The target was the chaperone NapD from Burkholderiales: MTLPPTSGSSPPAELAPEIHIAGVLVHCRPAALARVERSVAALERAEPFQSSDDGKLVVVVESASSAGVVETIDAMRELPGVLDVSLVYQHAEPASSLEQEIDP

The starting binder was a nanobody (VHH): EVQLVESGGGLVQAGGSLRLSCAASGFTSRLEITYWYRQAPGKEREWVAAISLLDGTYYADSVKGRFTISRDNSKNTVYLQMNSLKPEDTAVYYCNVGELGLGLRFSSYWGQGTQVTVSS

The predicted pose of the binder on its target:
Amino acid sequence: MTLPPTSGSSPPAELAPEIHIAGVLVHCRPAALARVERSVAALERAEPFQSSDDGKLVVVVESASSAGVVETIDAMRELPGVLDVSLVYQHAEPASSLEQEIDP
Amino acid sequence: EVQLVESGGGLVQAGGSLRLSCAASGFTSRLEITYWYRQAPGKEREWVAAISLLDGTYYADSVKGRFTISRDNSKNTVYLQMNSLKPEDTAVYYCNVGELGLGLRFSSYWGQGTQVTVSS
Repeated sequence: MTLPPTSGSSPPAELAPEIHIAGVLVHCRPAALARVERSVAALERAEPFQSSDDGKLVVVVESASSAGVVETIDAMRELPGVLDVSLVYQHAEPASSLEQEIDP
Repeated sequence: EVQLVESGGGLVQAGGSLRLSCAASGFTSRLEITYWYRQAPGKEREWVAAISLLDGTYYADSVKGRFTISRDNSKNTVYLQMNSLKPEDTAVYYCNVGELGLGLRFSSYWGQGTQVTVSS
């Protein structure tokens, strides 16, 4: 596949950065939940979003790239108390793809 | 019902400063991405700055070092501090807010815009 060439008259369109958002399900033992939540909150690209007392934790991961999402998931797998990490939702948001200019 | 209101625009001399606000109401989530865009007459809308769900800040090269985006969650408001303003910053400024809701559903909303005019 060939990308179209940049023409000499194409001014730099200052586009919003692409932001990758992932919902990640972390499983841990219930007794480890508070520790795992703190460890996840300490990660640069992750935020605990929802949890249940049975040891399930939904984490929002945000990165400039899909590679950064994968790196963060891998980091969560290494945290003490984590049994499993599953990607359950992913969305990439360039603001320009949302083409709502002014309400019709 | 979600509403966004931009404010803080006005007329200012080159070298001056303005602070824009994007105040949100009707959101049910605590996780939001906010983008600022601007559109000058006869030009395409261009991105200016963003603050991500996790408070990462991003700036277009044309404004880096002069503009600062910040968030005050207690007021559900995002600010764009614009310093060292230039005539080429003249535009209508819009905020665009994406909300990550419960159940991981993403929705996006636009404000109506606020005019910034920088005289030389």

The site lay mainly on the target's strands, where I19, I21, F49, V58, V60 and Y89 formed a nonpolar surface bordered by E47, E62 and E93. The binder's CDR1 and CDR3 covered much of this surface, CDR2 reached target R45 to E47 and E62, and framework W47 lay against the target loop from E14 to P17. Residues are numbered sequentially along each chain, without an antibody numbering scheme, and all mutations were in the binder. Every structure and ranking here was predicted computationally, not measured.

## Mutant 1

L31M/L104E/F106L ranked lower than the starting design, which remained the current lead. The model could not place this mutant reliably. In the lead, binder L31 lay against target F49 and V60, L104 against G23, F49, V58 and Y89, and F106 against I21, H91 and E93. Burying a carboxylate in the nonpolar surroundings of position 104 was a plausible cost, although the mutations were not separated.

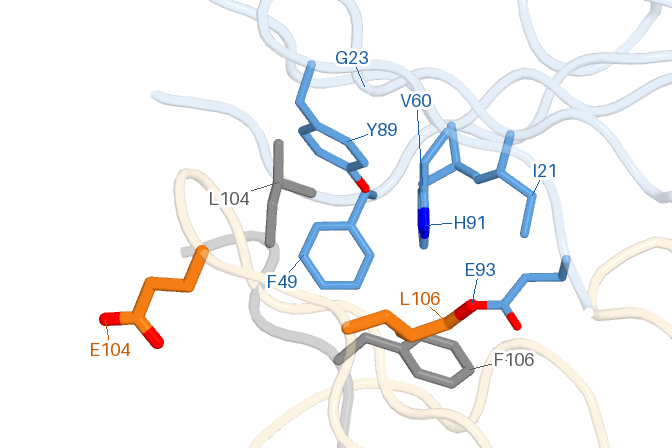
F106L and L104E near target I21, F49, Y89 and H91, with old side chains gray, new ones orange and target residues blue, as in all close-ups. Only one of the repeated predictions is pictured each time, with dashes for its possible hydrogen bonds; the description keeps to bonds found in a majority of the models.

## Mutant 2

E32R ranked higher and became the current lead. Neither side chain at this CDR1 position touched the target consistently, so contacts did not explain the gain. Replacing a negative charge with a positive one may have suited a site rimmed with glutamates.

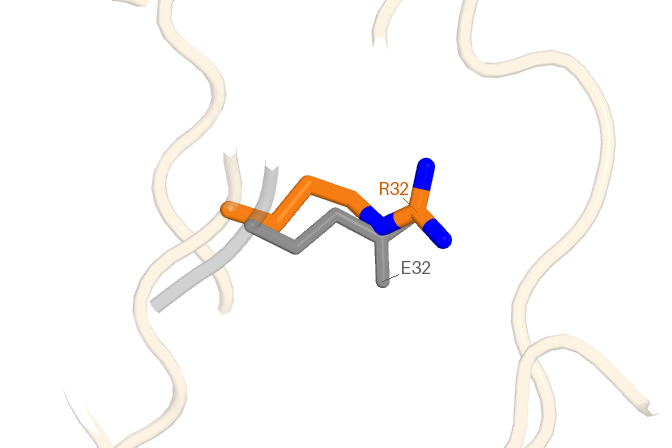
E32R, with no target residue close enough to be drawn.

## Mutant 3

L53Y/L54A ranked far lower than the current lead, and no dependable complex emerged. Binder L53 had rested on target I21 and hydrogen-bonded through its backbone to E62, while L54 had lain against R45, A46, E47 and E62. Enlarging one leucine while truncating its neighbor probably spoiled the fit of CDR2.

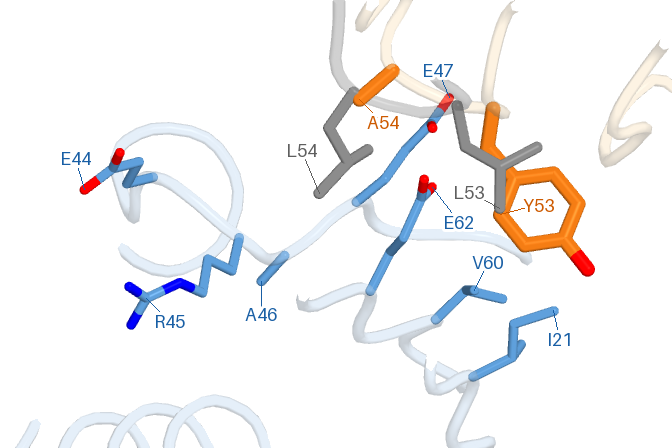
L53Y and L54A near target I21, R45, A46, E47 and E62.

## Mutant 4

On its own, L54E ranked far lower, again with an uncertain binding mode. The mutation put a negative charge where leucine had sat between target E47 and E62. Repulsion and the loss of nonpolar contact were likely causes.

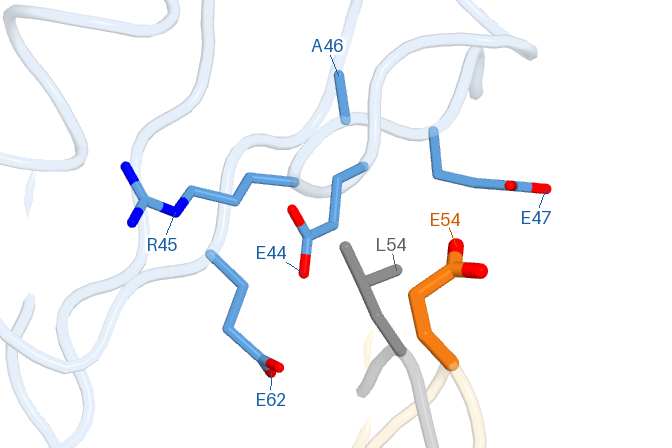
L54E laid onto the earlier design's pose, near target R45, A46, E47 and E62.

## Mutant 5

L53I/L54F/L102P ranked lower. Binder I53 kept the contact with target I21 and the backbone bond to E62, and F54 retained leucine's partners while also reaching V60. In CDR3, however, P102 lost the contact that L102 had made with target F49. That loss, or proline's constraint on the loop, may have contributed, but the CDR2 mutations could not be excluded.

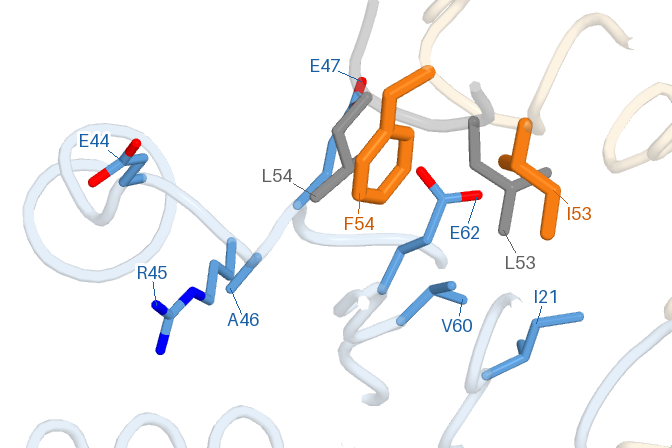
L54F and L53I near target I21, E47, V60 and E62.

## Mutant 6

G101S/F106L also ranked lower than the current lead. Binder position 101 only grazed target F49, whether glycine or serine. F106 had spanned target I21, H91 and E93, whereas L106 reached only E93, and binder I33 lost target I19. Reduced coverage by the smaller side chain at 106 was the more apparent explanation.

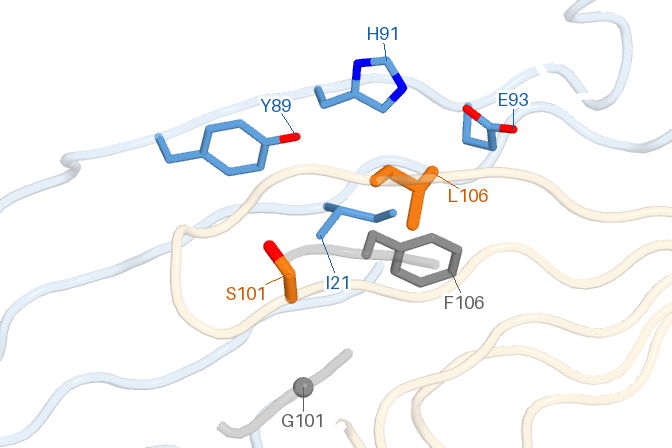
F106L and G101S, with target I21, Y89, H91 and E93.

## Mutant 7

L54F/L104I/F106K ranked lower. Binder F54 again extended to target V60, but I104 and K106 no longer engaged the target, leaving the former partners of L104 (F49, V58, Y89) and F106 (I21, H91, E93) without those contacts. The nanobody settled differently, L100 left target V60 and Y89, and binder R30 lost its salt bridge to target E47. Added contact in CDR2 apparently could not offset this disengagement of CDR3.

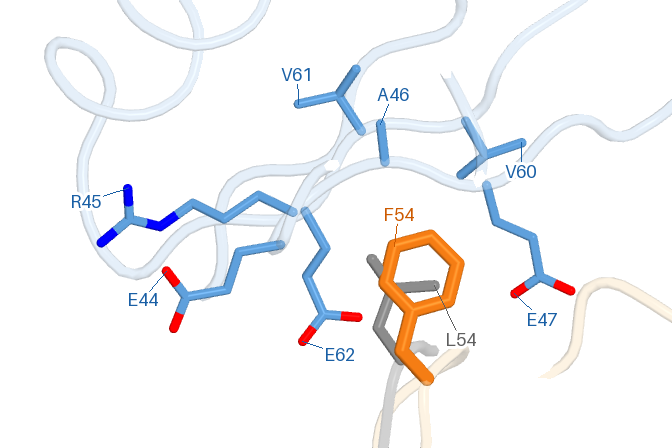
L54F near target R45, A46, E47, V60 and E62.

## Mutant 8

The single mutation L54K ranked lower. Lysine formed a salt bridge with target E47, a hydrogen bond to the backbone of A46 and a backbone hydrogen bond to E62, in place of leucine's close packing. The penalty was milder than for glutamate, consistent with acidic surroundings, but these polar bonds seemingly did not replace a well-fitted nonpolar side chain.

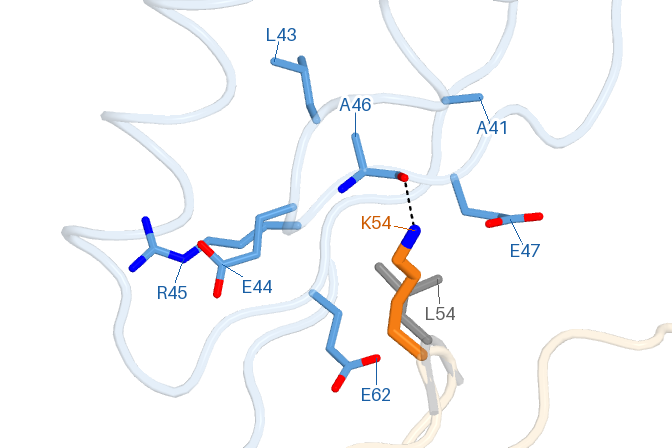
L54K near target R45, A46, E47 and E62.

## Mutant 9

L53I, now alone, ranked lower. Isoleucine preserved the contact with target I21 and the backbone bond to E62, and added V60. Elsewhere, binder I33 gained target I21 while binder Y58 lost target I19. This exchange did not clearly explain the result, although branching nearer the backbone may have nudged CDR2.

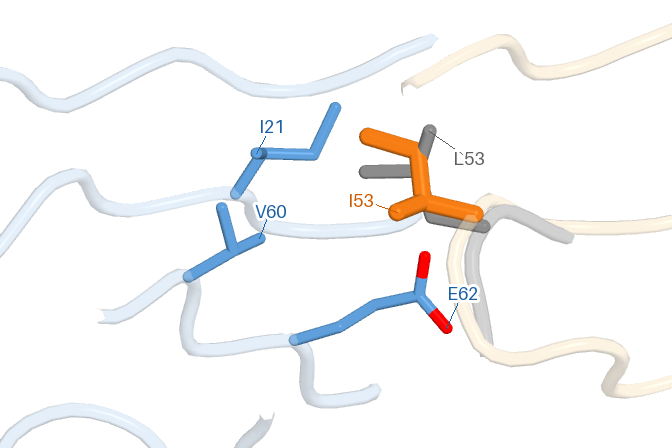
L53I near target I21, V60 and E62.

## Mutant 10

G101S/L102Y ranked higher and was carried forward as the current lead, together with E32R. Binder S101 remained marginal to target F49. Y102 kept leucine's contact with F49 and extended to Q50, as might suit a broad aromatic ring with a polar tip at the edge of a nonpolar patch. The new contact pointed to tyrosine, but no mutant isolated it.

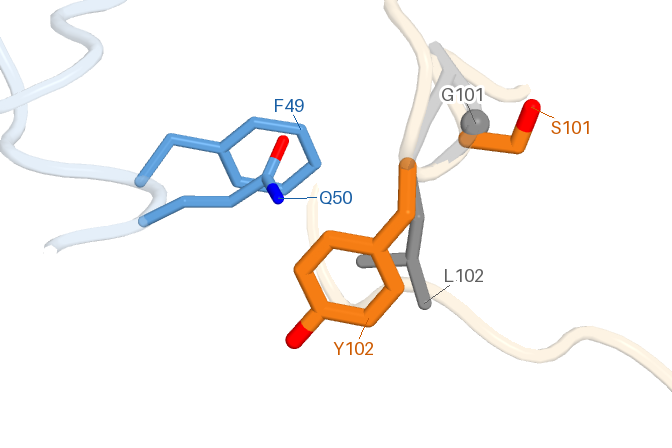
L102Y and G101S near target F49 and Q50.

## Mutant 11

L100F ranked far lower than the current lead. Phenylalanine retained leucine's contacts with target V60 and Y89 and added I21, while neighboring binder L104 lost target F49 and gained V88. The larger ring may have crowded L104 out of position, so that additional contacts did not amount to a better fit.

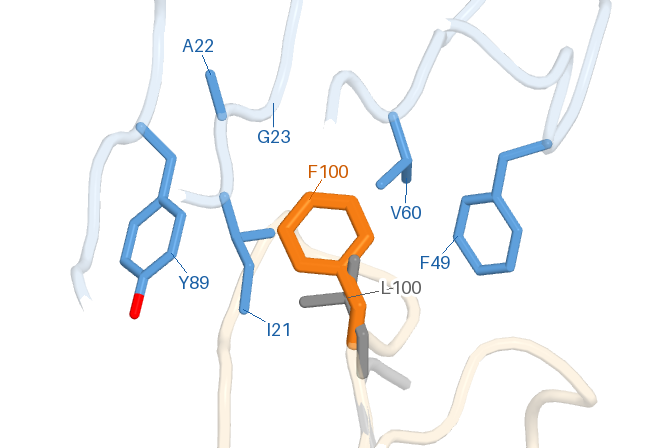
L100F near target I21, F49, V60 and Y89.

## Mutant 12

Y58V/L100M/Y102G ranked lower. Each mutated position lost contact: binder V58 kept target P17 but not I19, M100 kept Y89 but not V60, and G102 only brushed F49 and Q50. Binder L104 and F106 picked up target G23 and Y89, respectively, which apparently did not compensate. The individual costs could not be assigned.

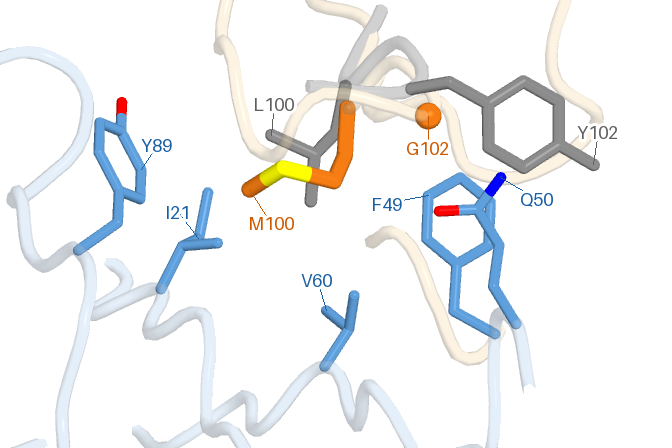
L100M and Y102G near target F49, Q50, V60 and Y89.

## Mutant 13

I33L/L104G ranked far lower. Binder position 33 lay against target E93 before and after, and Y35 gained a hydrogen bond to that residue's backbone. Glycine at 104, by contrast, gave up target F49 and V58 and scarcely reached Y89. Emptying this hydrophobic site was the likelier cause, with extra loop flexibility a possible further cost.

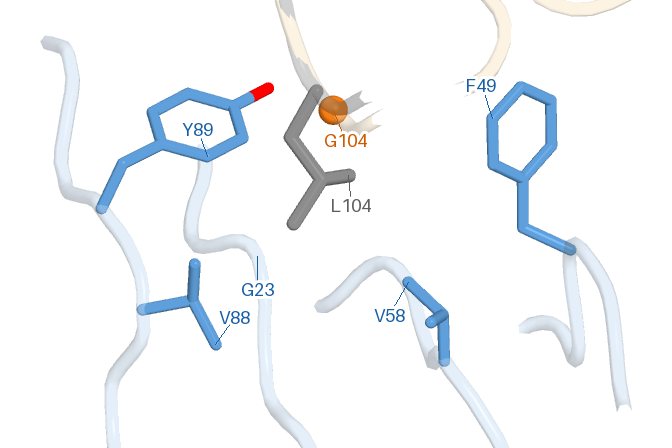
L104G near target G23, F49, V58 and Y89.

## Mutant 14

S29T/L54H/Y58F ranked lower. Binder T29 made firmer contact with target F49, and Y35 gained hydrogen bonds to the backbones of target P17 and E93. However, H54 kept only E62 among leucine's partners, F58 lost target I19, and L31 lost target V60. Thinner packing probably outweighed the gains.

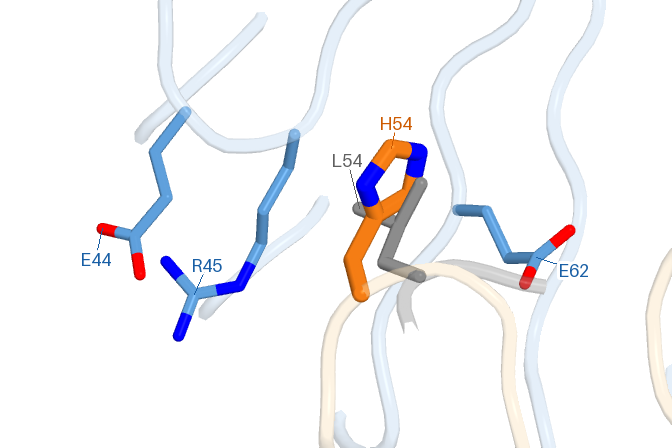
L54H near target E44, R45 and E62, with the old binder laid onto the new pose.

## Mutant 15

Taken alone, F106L ranked lower than the current lead. Leucine still touched target H91 and E93 but no longer reached I21. Binder W47 also lost target E14, which instead hydrogen-bonded to binder S62. In this background, the aromatic ring seemed better able to bridge I21 and the H91 strand.

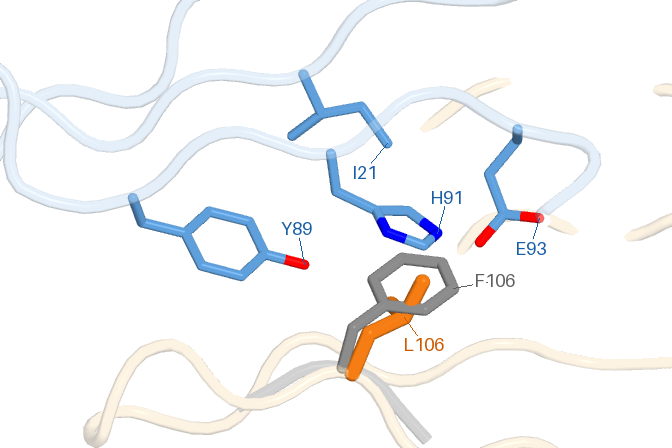
F106L near target I21, Y89, H91 and E93.

## Mutant 16

Y35R ranked lower. Arginine traded tyrosine's contact with target A16 for a salt bridge to E93, and binder W47 again lost target E14. The new ion pair may have been worth less than the packing against the target's E14 to P17 loop.

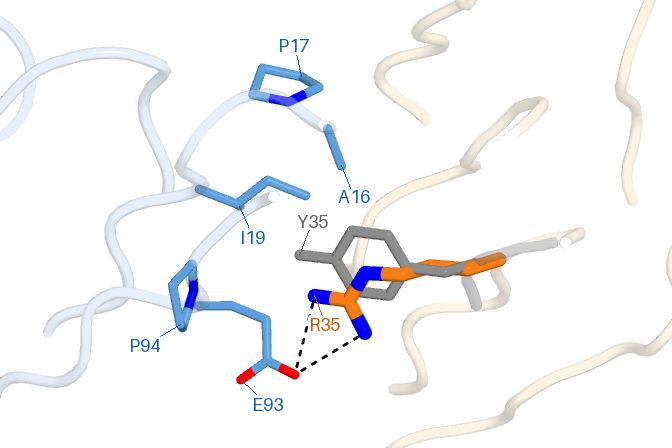
Y35R near target A16, P17, I19 and E93.

## Mutant 17

R30Q/L54W/L104I ranked far lower. Binder Q30 lost arginine's salt bridge to target E47 and its hydrogen bond to the P48 backbone. W54 reached target V60 but left R45 and A46, and I104 kept only a glancing contact with Y89. The binder was repositioned, with L31 leaving target V60 and Y102 leaving F49 and Q50. With all three CDRs disturbed, no single mutation could be blamed.

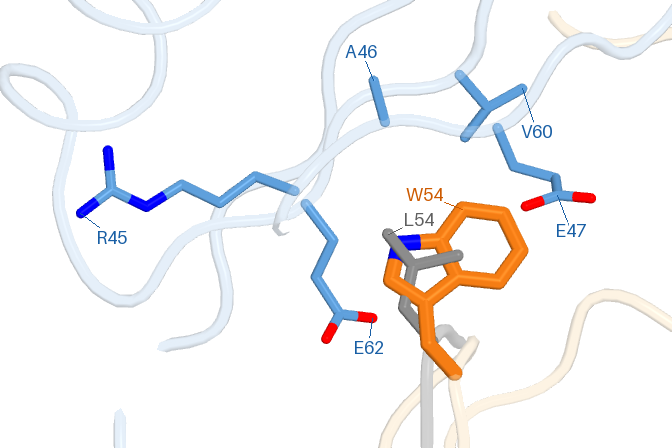
L54W near target R45, A46, E47, V60 and E62.

## Mutant 18

G56A/G98K/F106L ranked higher and became the current lead. Binder A56 lightly touched target E62, while K98, replacing a glycine without consistent contacts, lay along target E93 and formed a salt bridge with it. L106 retained only H91. Binder Y35 also gained a hydrogen bond to target E93, L31 reached E47, and L100 reached F49. Because F106L alone had ranked lower, the gain probably depended on the other mutations, most plausibly lysine, which engaged E93 without sacrificing Y35. The smaller L106 may have made room for it, but this was not tested.

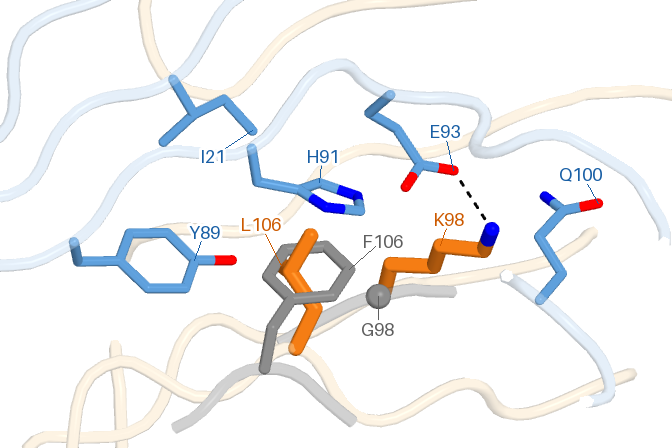
F106L and G98K near target I21, Y89, H91 and E93.

## Mutant 19

L53E/L54Y/Y58D ranked far lower, and its placement on the target could not be trusted. The mutations removed the binder leucines facing target I21 and R45 to E47, along with the tyrosine covering P17 and I19. Acidic replacements probably suited neither these nonpolar contacts nor nearby target E62.

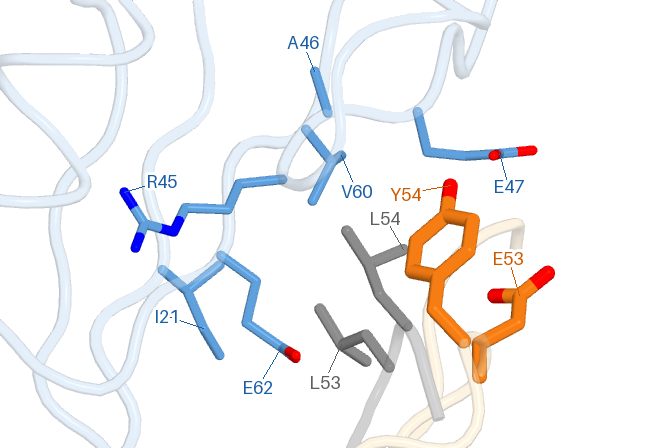
L54Y and L53E laid onto the earlier design's pose, near target I21, E47, V60 and E62.

## Final design and target preferences

Mutant 18 was the best design overall. It carried E32R/G56A/G98K/G101S/L102Y/F106L, had a confidently predicted interface and ranked far higher than the starting design.

Its sequence was: EVQLVESGGGLVQAGGSLRLSCAASGFTSRLRITYWYRQAPGKEREWVAAISLLDATYYADSVKGRFTISRDNSKNTVYLQMNSLKPEDTAVYYCNVKELSYGLRLSSYWGQGTQVTVSS

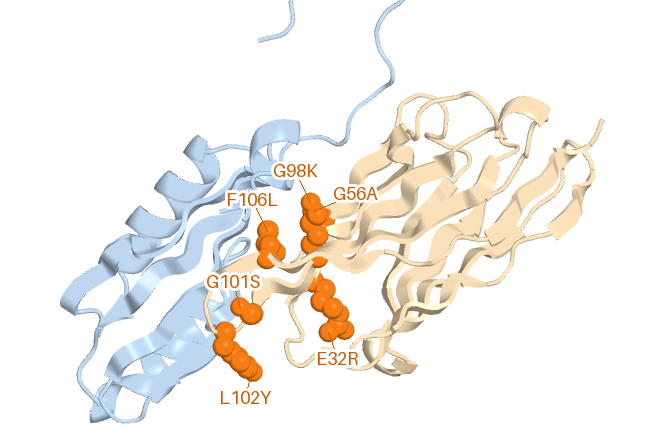
The final complex, with the target pale blue, the binder pale orange and side chains differing from the start as orange spheres.

The predictions favored closely fitted nonpolar side chains on the target's strands. Binder L31, L100 and L104 covered target F49, V58, V60 and Y89, with Y102 extending to Q50. Binder L53 lay on target I21, and L54 between R45 to E47 and E62. Every mutant that replaced one of these five leucines ranked lower, although only positions 53, 54 and 100 were changed singly. Aromatic binder residues Y35, W47 and Y58 covered the target from E14 to I19. At binder position 106, phenylalanine was preferred except when leucine came with G56A/G98K.

Around the acidic rim, the predictions favored positive charge that displaced no packing residue: binder R30 at target E47, K98 at E93 and, without direct contact, R32. Hydrogen bonds from binder S52 and the CDR2 backbone to target E62 completed the interface. The changes they disfavored were acidic residues in CDR2 or at 104, a bulky ring at 100, truncation of 104, and salt bridges gained at the expense of L54 or Y35.